Interviewer: Which surface does this minibinder cover on its target, a dinitrogenase iron-molybdenum cofactor biosynthesis protein from Bacteroidota? Here are the sequences.

Target: MKVLIAAKSEGWDAMVSDRFGRAPGFSVYNTETNKLEWHSNTENLKAEHGVGIQAAQIAASHQAELVITGGNFGPKASEVLQKTGAKLVDYAGDITVKAAIEKFVK

Starting binder: SEEEREEREREEGFGDEVTPQTLINMITNAIIQIRVASARAARGSREAAAEVRRLLRMLRRLAEALIELLRRMQ

Here is the predicted structure of the unmutated complex.
């Protein structure tokens, strides 16, 4: 299973981001390999619009089946993610990437 | 508040539309990934085989979404 987590920075100890489209990046966890990869989103932060759709496209490009954010998904991000078949976890809270994986992945 | 709503709208892309081109781009990318992963699966990679299955499930949902979007646009 592939899991994408909106995160403030790279690594297991990084905090989950409460913003999805404007997250600094995404940690991508593969339950089959137990590897954590990083996808920087800093270039997309310059966009005036479409960041939610772009972030959802990033999740799809990683084959994310579960997507986690600390706050709300935006309406367009949620729309696209649902069309991919991903399960969405909002309001994960002020926790680390590691804690979010432990809580929601099983 | 109006400021919070405007920030969220700008942040999450309110005013943007999910278009047929959006879905077509995602479908195209999925097909490319399937081709690459299928070659690895044929060489025996269980991870690549799982990747192909995930991509096929996603591709089906994207195709269904595209059909529905086109119906609403008629």
């Amino acid at each position: 299973m592939k899991v994408l987590i909106a995160a403030k920075s790279e690594g297991w100890d990084a905090m989950v981001s409460d913003r999805f489209g404007r997250a600094p990046g995404f940690s991508v966890y593969n339950t089959e390999t137990n590897k954590l990869e990083w996808h920087s989103n800093t270039e997309n932060l310059k966009a005036e619009h479409g960041v939610g759709i772009q972030a959802a496209q990033i999740a799809a490009s990683h084959q994310a089946e579960l997507v986690i954010t600390g706050g709300n998904f935006g309406p367009k991000a949620s729309e696209v993610l649902q069309k991919t078949g991903a399960k969405l976890v909002d309001y994960a809270g002020d926790i680390t990437v590691k804690a979010a994986i432990e809580k929601f992945v099983k | 508040s109006e400021e919070e709503r405007e920030e969220r709208e700008r942040e999450e892309g309110f005013g943007d539309e999910v278009t047929p081109q959006t879905l077509i781009n995602m479908i195209t990318n999925a097909i490319i990934q399937i081709r690459v992963a299928s070659a690895r699966a044929a060489r025996g990679s269980r991870e690549a085989a799982a990747e192909v299955r995930r991509l096929l499930r996603m591709l089906r949902r994207l195709a269904e979404a595209l059909i529905e979007l086109l119906r609403r646009m008629q």

Designer: It covers two target helices, around Ile53 to Ser61 and Pro75 to Thr84, and their neighboring loops. The binder's first helix reaches target Arg19, its following loop lies by Gly50, its second helix meets Gln57 and Val80, and its third runs past Gln63, Glu65 and Thr84. All structures and effects on binding here come from a model's predictions, not from measurement.

Interviewer: The first trial edits the binder with Ala30→Val, Ile32→Arg and Met58→Arg. What happens?

Designer: It ranks lower than the start. Met58, on the third helix, rests against target Ala60 and Thr84, whereas Arg58 pairs with target Asp90 in a different pose. A charge may suit that small patch poorly, though the other edits, neither in steady contact, could contribute.

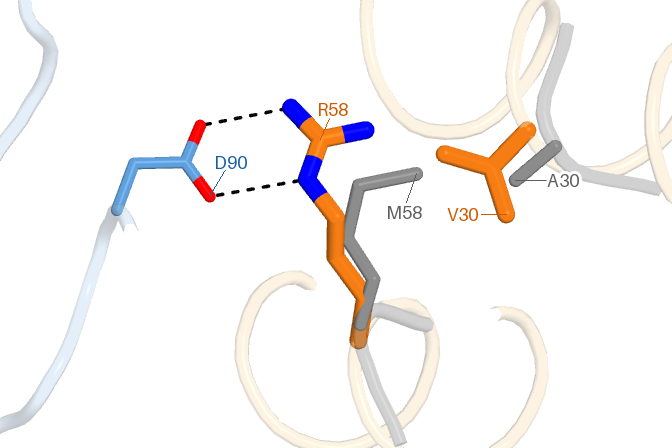
Met58→Arg and Ala30→Val near target Asp90, with the old binder laid onto the new pose; old side chains are gray, new ones orange and target residues blue. These views use one predicted model apiece and draw its polar contacts as dashes; the description keeps to bonds found in a majority of the models.

Interviewer: What about Asn29→Met and Glu51→Ala?

Designer: The modelled interaction gets stronger, making this the best design so far. Position 29, on the second helix, only grazes target Ser61 either way. Ala51 gives up glutamate's hydrogen bond to target Gln63, and binder Gln33 loses its own bond there. The contacts don't explain the gain.

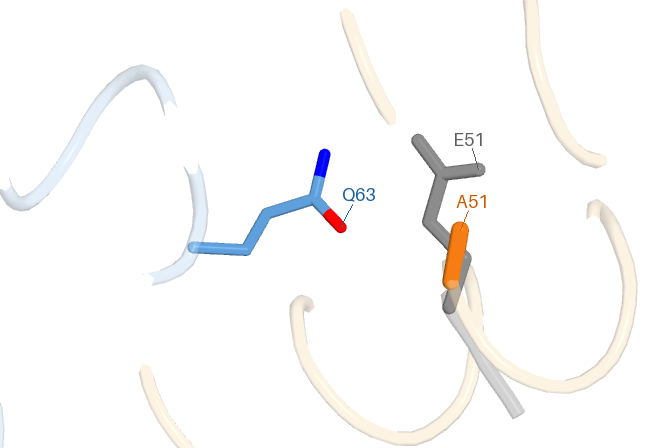
Glu51→Ala beside target Gln63.

Interviewer: And Glu47→Thr with Leu62→Tyr?

Designer: That is heavily disfavored by the calculation, which finds no reliable pose. On the third helix, Glu47 skims target Asn30 and Thr33, while Leu62 leans on target Thr84. Tyrosine may be too bulky there, but the edits aren't separated.

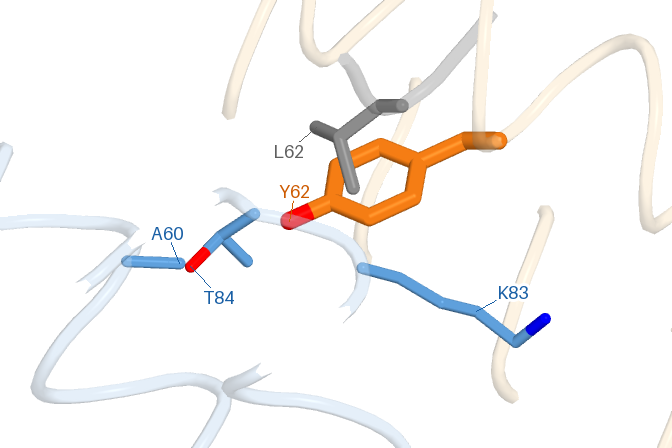
Leu62→Tyr with target Ala60, Lys83 and Thr84.

Interviewer: How do Glu12→Ile and Glu17→Ile fare?

Designer: They underperform badly in silico, leaving the placement uncertain. Glu12, on the first helix, brushes target Asn72 and Gly74. Glu17, in the loop, forms a salt bridge with target Lys76, which isoleucine cannot do.

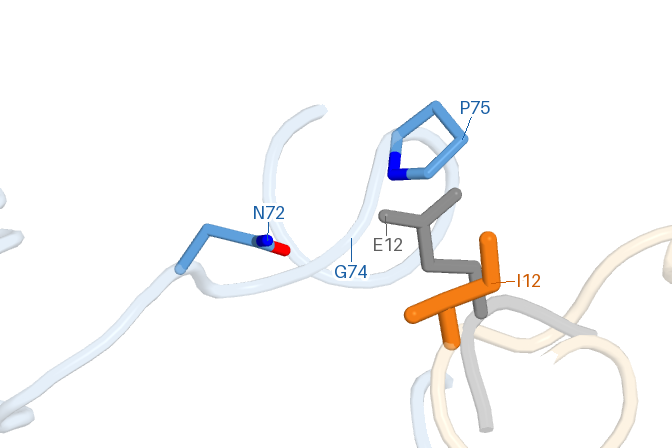
Glu12→Ile with target Asn72, Gly74 and Pro75.

Interviewer: Next come Asp16→Tyr, Arg54→Glu and Arg57→Asn.

Designer: The variant ranks far lower, without a dependable pose. Asp16 hydrogen-bonds to the backbone of target Gly50, while the third-helix arginines pair with target acids, Arg54 with Glu32 and Arg57 with Glu65. Reversing one charge and removing the other plausibly spoils that match.

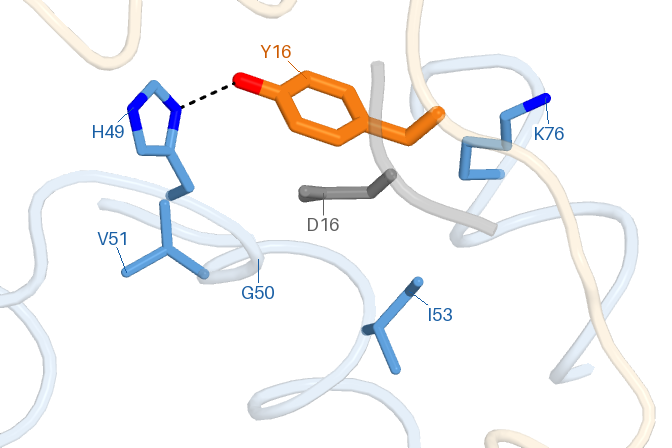
Asp16→Tyr with target His49, Gly50, Val51, Ile53 and Lys76.

Interviewer: What do Arg54→Asn and Leu55→Ile do?

Designer: The predicted interaction gets much weaker, with no clear docking. Asparagine lacks the charge and reach with which Arg54 engages target Glu32 and Gln63. Isoleucine, branching close to the backbone, may also fit target Gln63 less well than Leu55.

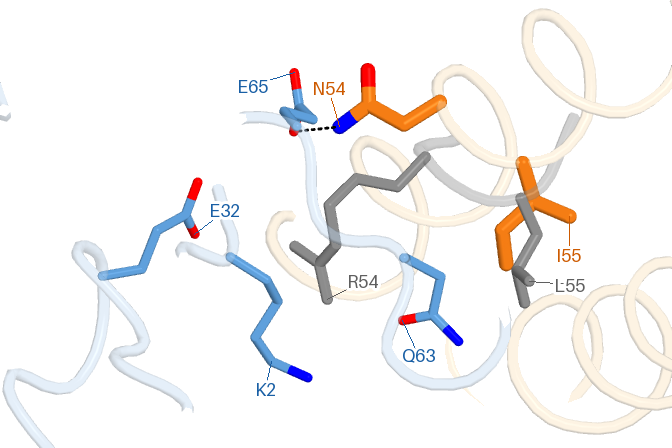
Arg54→Asn and Leu55→Ile with target Lys2, Glu32, Gln63 and Glu65.

Interviewer: And Glu7→Arg, Glu12→Val and Arg72→Glu?

Designer: That combination is far inferior by the score. Binder positions 7 and 72 have no lasting contact before or after, and Val12 loses a faint touch on target Asn72 and Gly74. Elsewhere, Arg54's salt bridge to target Glu32 disappears, but the edited sites hardly explain so large a drop.

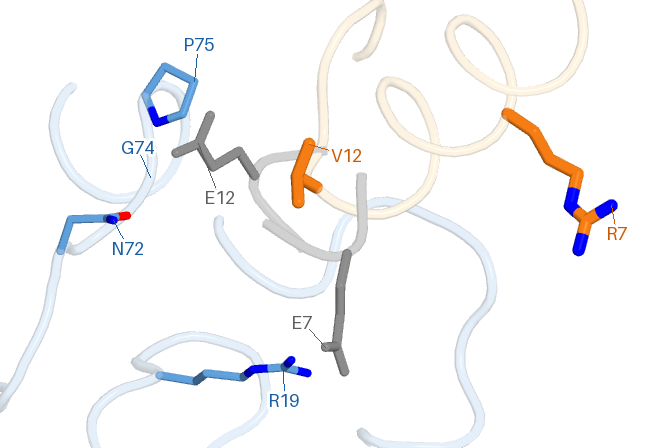
Glu12→Val and Glu7→Arg with target Arg19, Asn72, Gly74 and Pro75.

Interviewer: How about Phe14→Leu and Asp16→Glu in the loop?

Designer: This outperforms the best design so far in silico and replaces it. Neither residue at 14 holds a steady contact. Glu16 drops aspartate's hydrogen bond to target Gly50 but lies against both Gly50 and Ile53. Its extra carbon may help it reach the start of that target helix, though Leu14 could share the credit.

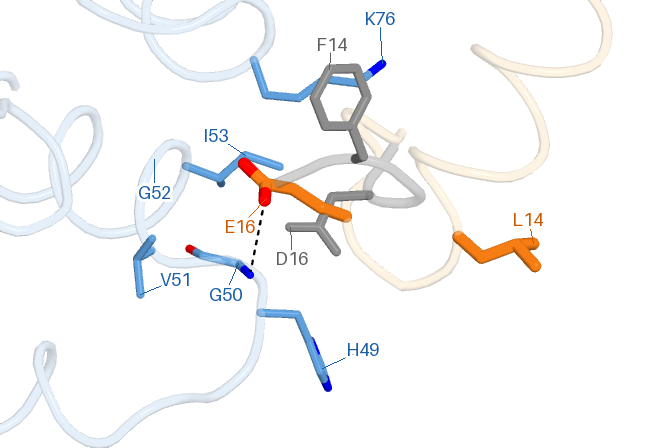
Asp16→Glu and Phe14→Leu with target His49 through Ile53 and Lys76.

Interviewer: What follows from Gly15→Phe, Met26→Gln and Ala51→His?

Designer: A far lower ranking, and no trustworthy pose. Gly15 makes a backbone hydrogen bond to target His49, and phenylalanine could restrict the loop's shape. Met26, on the second helix, sits against target Gln57 and Val80, where a polar amide may fit poorly. His51 adds bulk where alanine just brushes target Gln63.

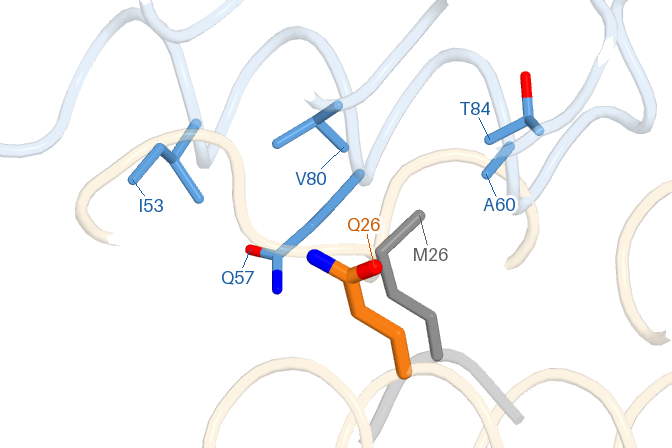
Met26→Gln with target Ile53, Gln57, Ala60, Val80 and Thr84, the variant laid onto the earlier pose.

Interviewer: And Glu16→Trp with Arg61→Gln?

Designer: The calculation strongly disfavors them and cannot place the binder confidently. Tryptophan puts a large, uncharged ring where Glu16 meets target Gly50 and Ile53. Glutamine shortens a third-helix side chain resting on target Thr84 and Gly85. Either could be responsible.

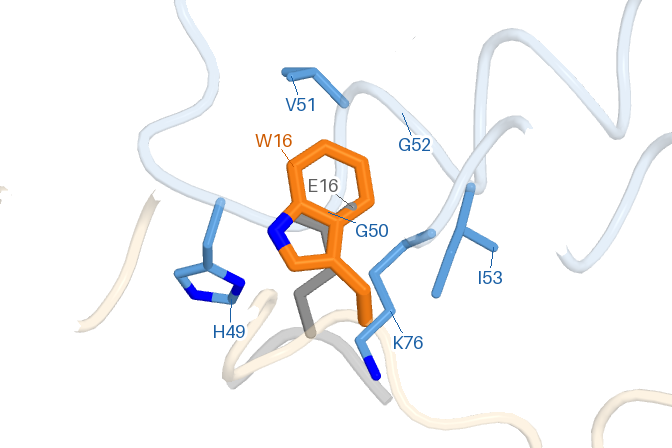
Glu16→Trp with target His49 through Ile53 and Lys76, the variant laid onto the earlier pose.

Interviewer: What about Arg54→Gln and Leu55→Glu?

Designer: The modelled interaction weakens sharply. Gln54 keeps contact only with target Glu65, losing the salt bridge to Glu32, and binder Arg57 loses its bridge to Glu65. New hydrogen bonds, from Glu55 to target Gln63 and Glu16 to target Gly52's backbone, apparently cannot compensate for a more negative binder facing these acids.

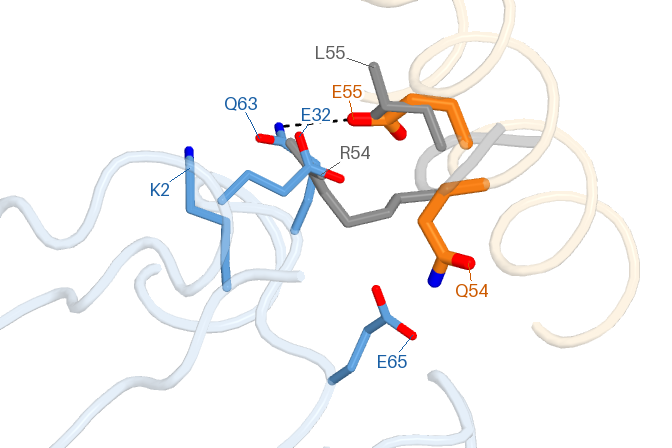
Arg54→Gln and Leu55→Glu with target Lys2, Glu32, Gln63 and Glu65.

Interviewer: How do Glu16→Gln and Met58→His compare?

Designer: They rank far lower, with the pose unresolved. Glutamine keeps glutamate's length but not its charge, which may matter because a helix's start, as at target Ile53, attracts negative groups. Histidine puts a polar ring where flexible Met58 meets target Ala60 and Thr84.

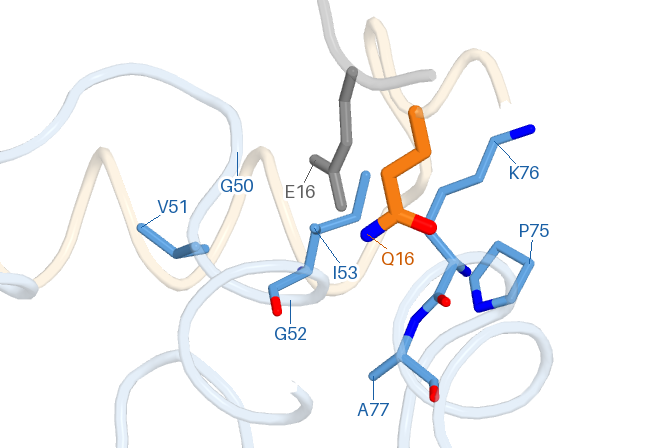
Glu16→Gln with target Gly50 through Ile53 and Pro75 through Ala77, the variant laid onto the earlier pose.

Interviewer: Now take Glu47→Asp, Arg54→Leu and Arg61→Leu.

Designer: The result is greatly inferior by the score, and no convincing pose emerges. Asp47 shortens a marginal side chain, and Leu61 replaces the arginine on target Thr84 and Gly85. Leu54 can neither pair with target Glu32 nor hydrogen-bond to Gln63. Replacing Arg54 again accompanies a large loss, though always alongside other edits.

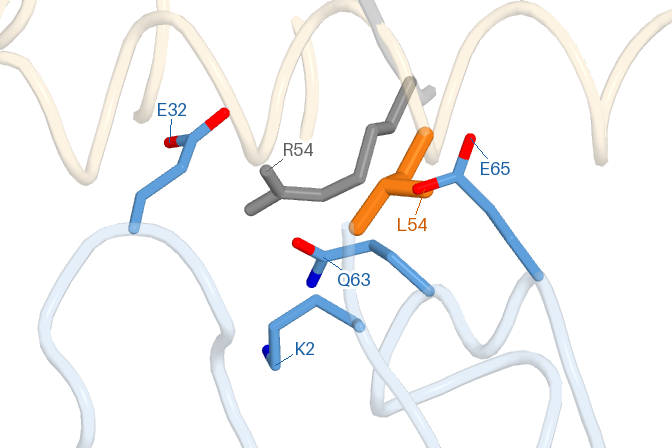
Arg54→Leu with target Lys2, Glu32, Gln63 and Glu65, the variant laid onto the earlier pose.

Interviewer: And Met26→Phe, Arg61→Asn and Glu64→Arg?

Designer: These are favored by the calculation and become the best design so far. Phe26 keeps methionine's contacts with target Gln57 and Val80 and adds Ala56, Ala60 and Thr84, suggesting that the ring better fills the space between the target helices. Asn61 leaves Thr84 and Gly85 to hydrogen-bond to target Lys83's backbone, while position 64 still makes no steady contact.

The pose shifts too. Binder Glu16 gains hydrogen bonds to the backbone of target Val51 and Gly52, while Glu17 loses target Lys76, Val18 loses Glu79 and Leu23 loses Lys83. No edit can be credited alone.

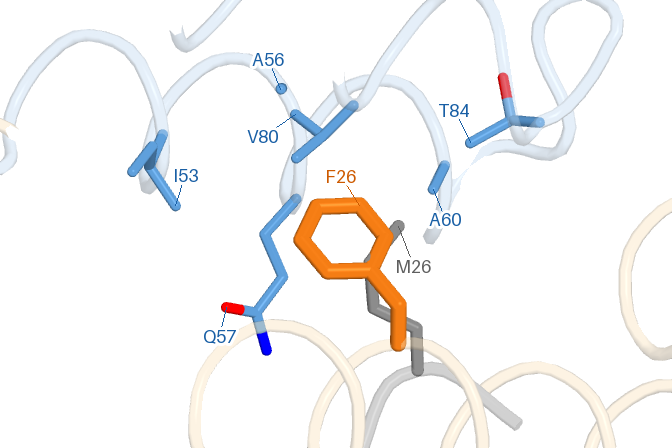
Met26→Phe with target Ile53, Ala56, Gln57, Ala60, Val80 and Thr84.

Interviewer: What do Glu9→Ala and Glu12→Phe give?

Designer: A much weaker predicted interaction. Glu12 now lies against target Arg19 and hydrogen-bonds to Phe20's backbone, whereas phenylalanine merely grazes Gly74. Binder Glu16 also loses its bond to target Gly52. Position 9 has no regular contact either way.

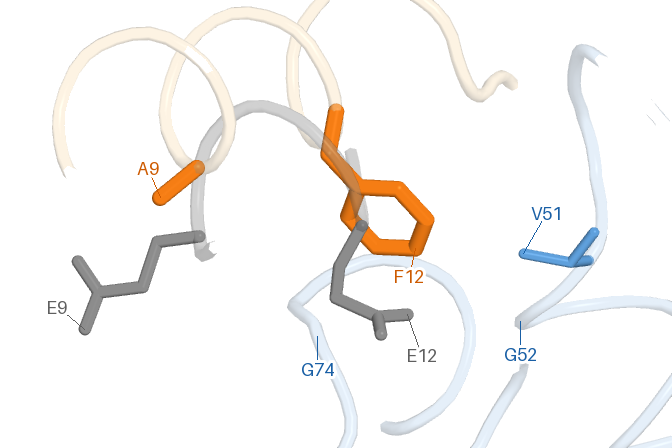
Glu12→Phe and Glu9→Ala with target Val51, Gly52 and Gly74, the old binder laid onto the new pose.

Interviewer: And Glu12→Tyr, Leu14→Ile and Leu55→Lys?

Designer: This variant underperforms by a wide margin in silico. Tyr12 trades target Arg19 and Phe20 for Asn72, Ile14 loses a light touch on target His49, and Lys55 gains a hydrogen bond to target Gln63. Binder Gln33 and Asn61 lose their bonds to the backbone of target Ser61 and Lys83, which may outweigh that gain.

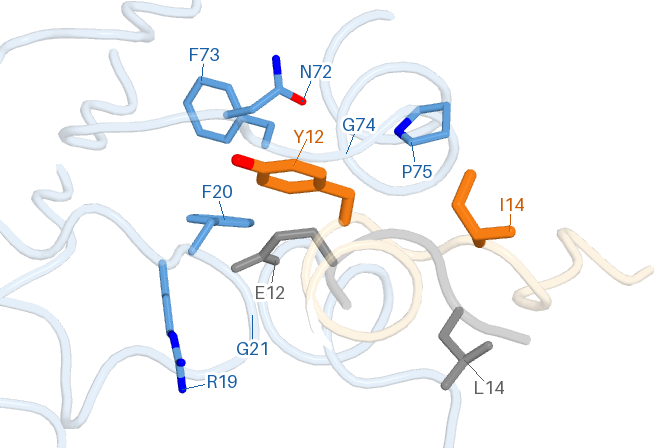
Glu12→Tyr and Leu14→Ile with target Arg19 through Gly21 and Asn72 through Pro75.

Interviewer: What about Glu12→Phe with Ile67→Gly?

Designer: It ranks about level, so the best design so far stays. Phe12 loses target Arg19 and Phe20, and position 67 stays off the interface. Glu16 releases target Val51 and Gly52, but Glu17, Val18 and Leu23 regain their earlier partners, perhaps compensating. So Glu12→Phe alone need not explain the earlier drop.

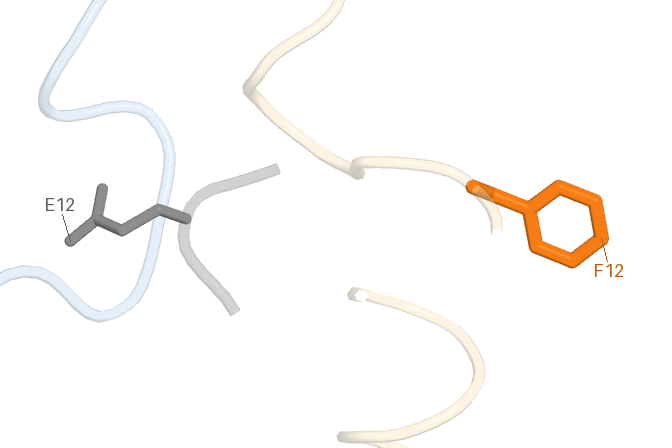
Glu12→Phe, with the old binder laid onto the new pose and no target residue close enough to draw.

Interviewer: And Ala63→Leu with Leu70→Ile?

Designer: The modelled interaction is essentially unchanged, and neither edit is kept. Both third-helix positions lack steady target contact before and after, which fits that result.

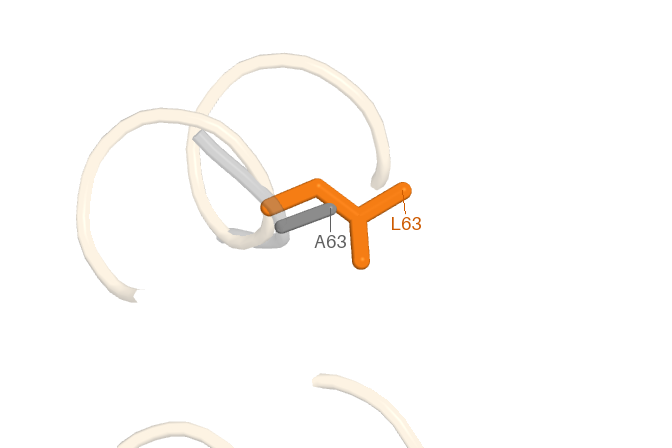
Ala63→Leu, with no target residue close enough to draw.

Interviewer: Which design comes out best overall?

Designer: The one carrying Phe14→Leu, Asp16→Glu, Met26→Phe, Asn29→Met, Glu51→Ala, Arg61→Asn and Glu64→Arg. It ranks far higher than the start, with a confidently predicted interface.

Final binder: SEEEREEREREEGLGEEVTPQTLINFITMAIIQIRVASARAARGSREAAAAVRRLLRMLRNLARALIELLRRMQ

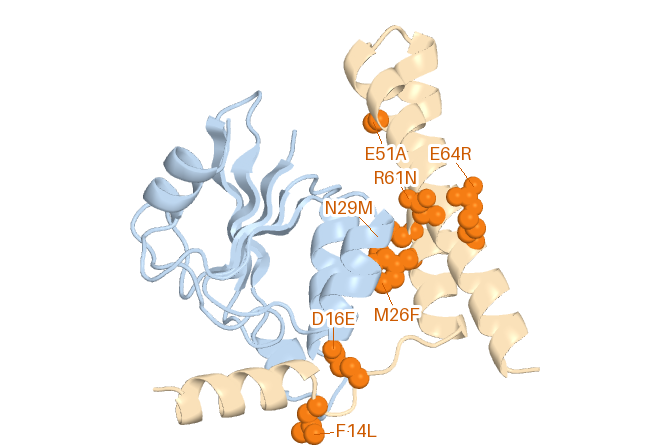
The whole final complex, with the target pale blue, the binder pale orange and side chains that differ from the start as orange spheres.

Interviewer: What does this target want from a binder?

Designer: The predictions favor a hydrophobic center: phenylalanine at binder position 26 between the target helices, Met29 against target Gln57, Ala60 and Ser61, Met58 on Thr84, and Val18 on Lys76 and Val80.

Around it, they favor polar anchors. Glutamate at 16 accepts backbone hydrogen bonds from target Val51 through Ile53, while Gln33 bonds to the backbone of Ala60 and Ser61, and Asn61 to that of Lys83. Arginine at 54 faces the target's acids, finally pairing with Glu65. Glu11 and Glu12 meet target Arg19, although Glu12 can be replaced in at least one setting.

They disfavor variants that remove Arg54, put aromatic or neutral residues at 16, or place polar or charged ones at 26 or 58. Since every trial combines edits, these preferences remain inferences.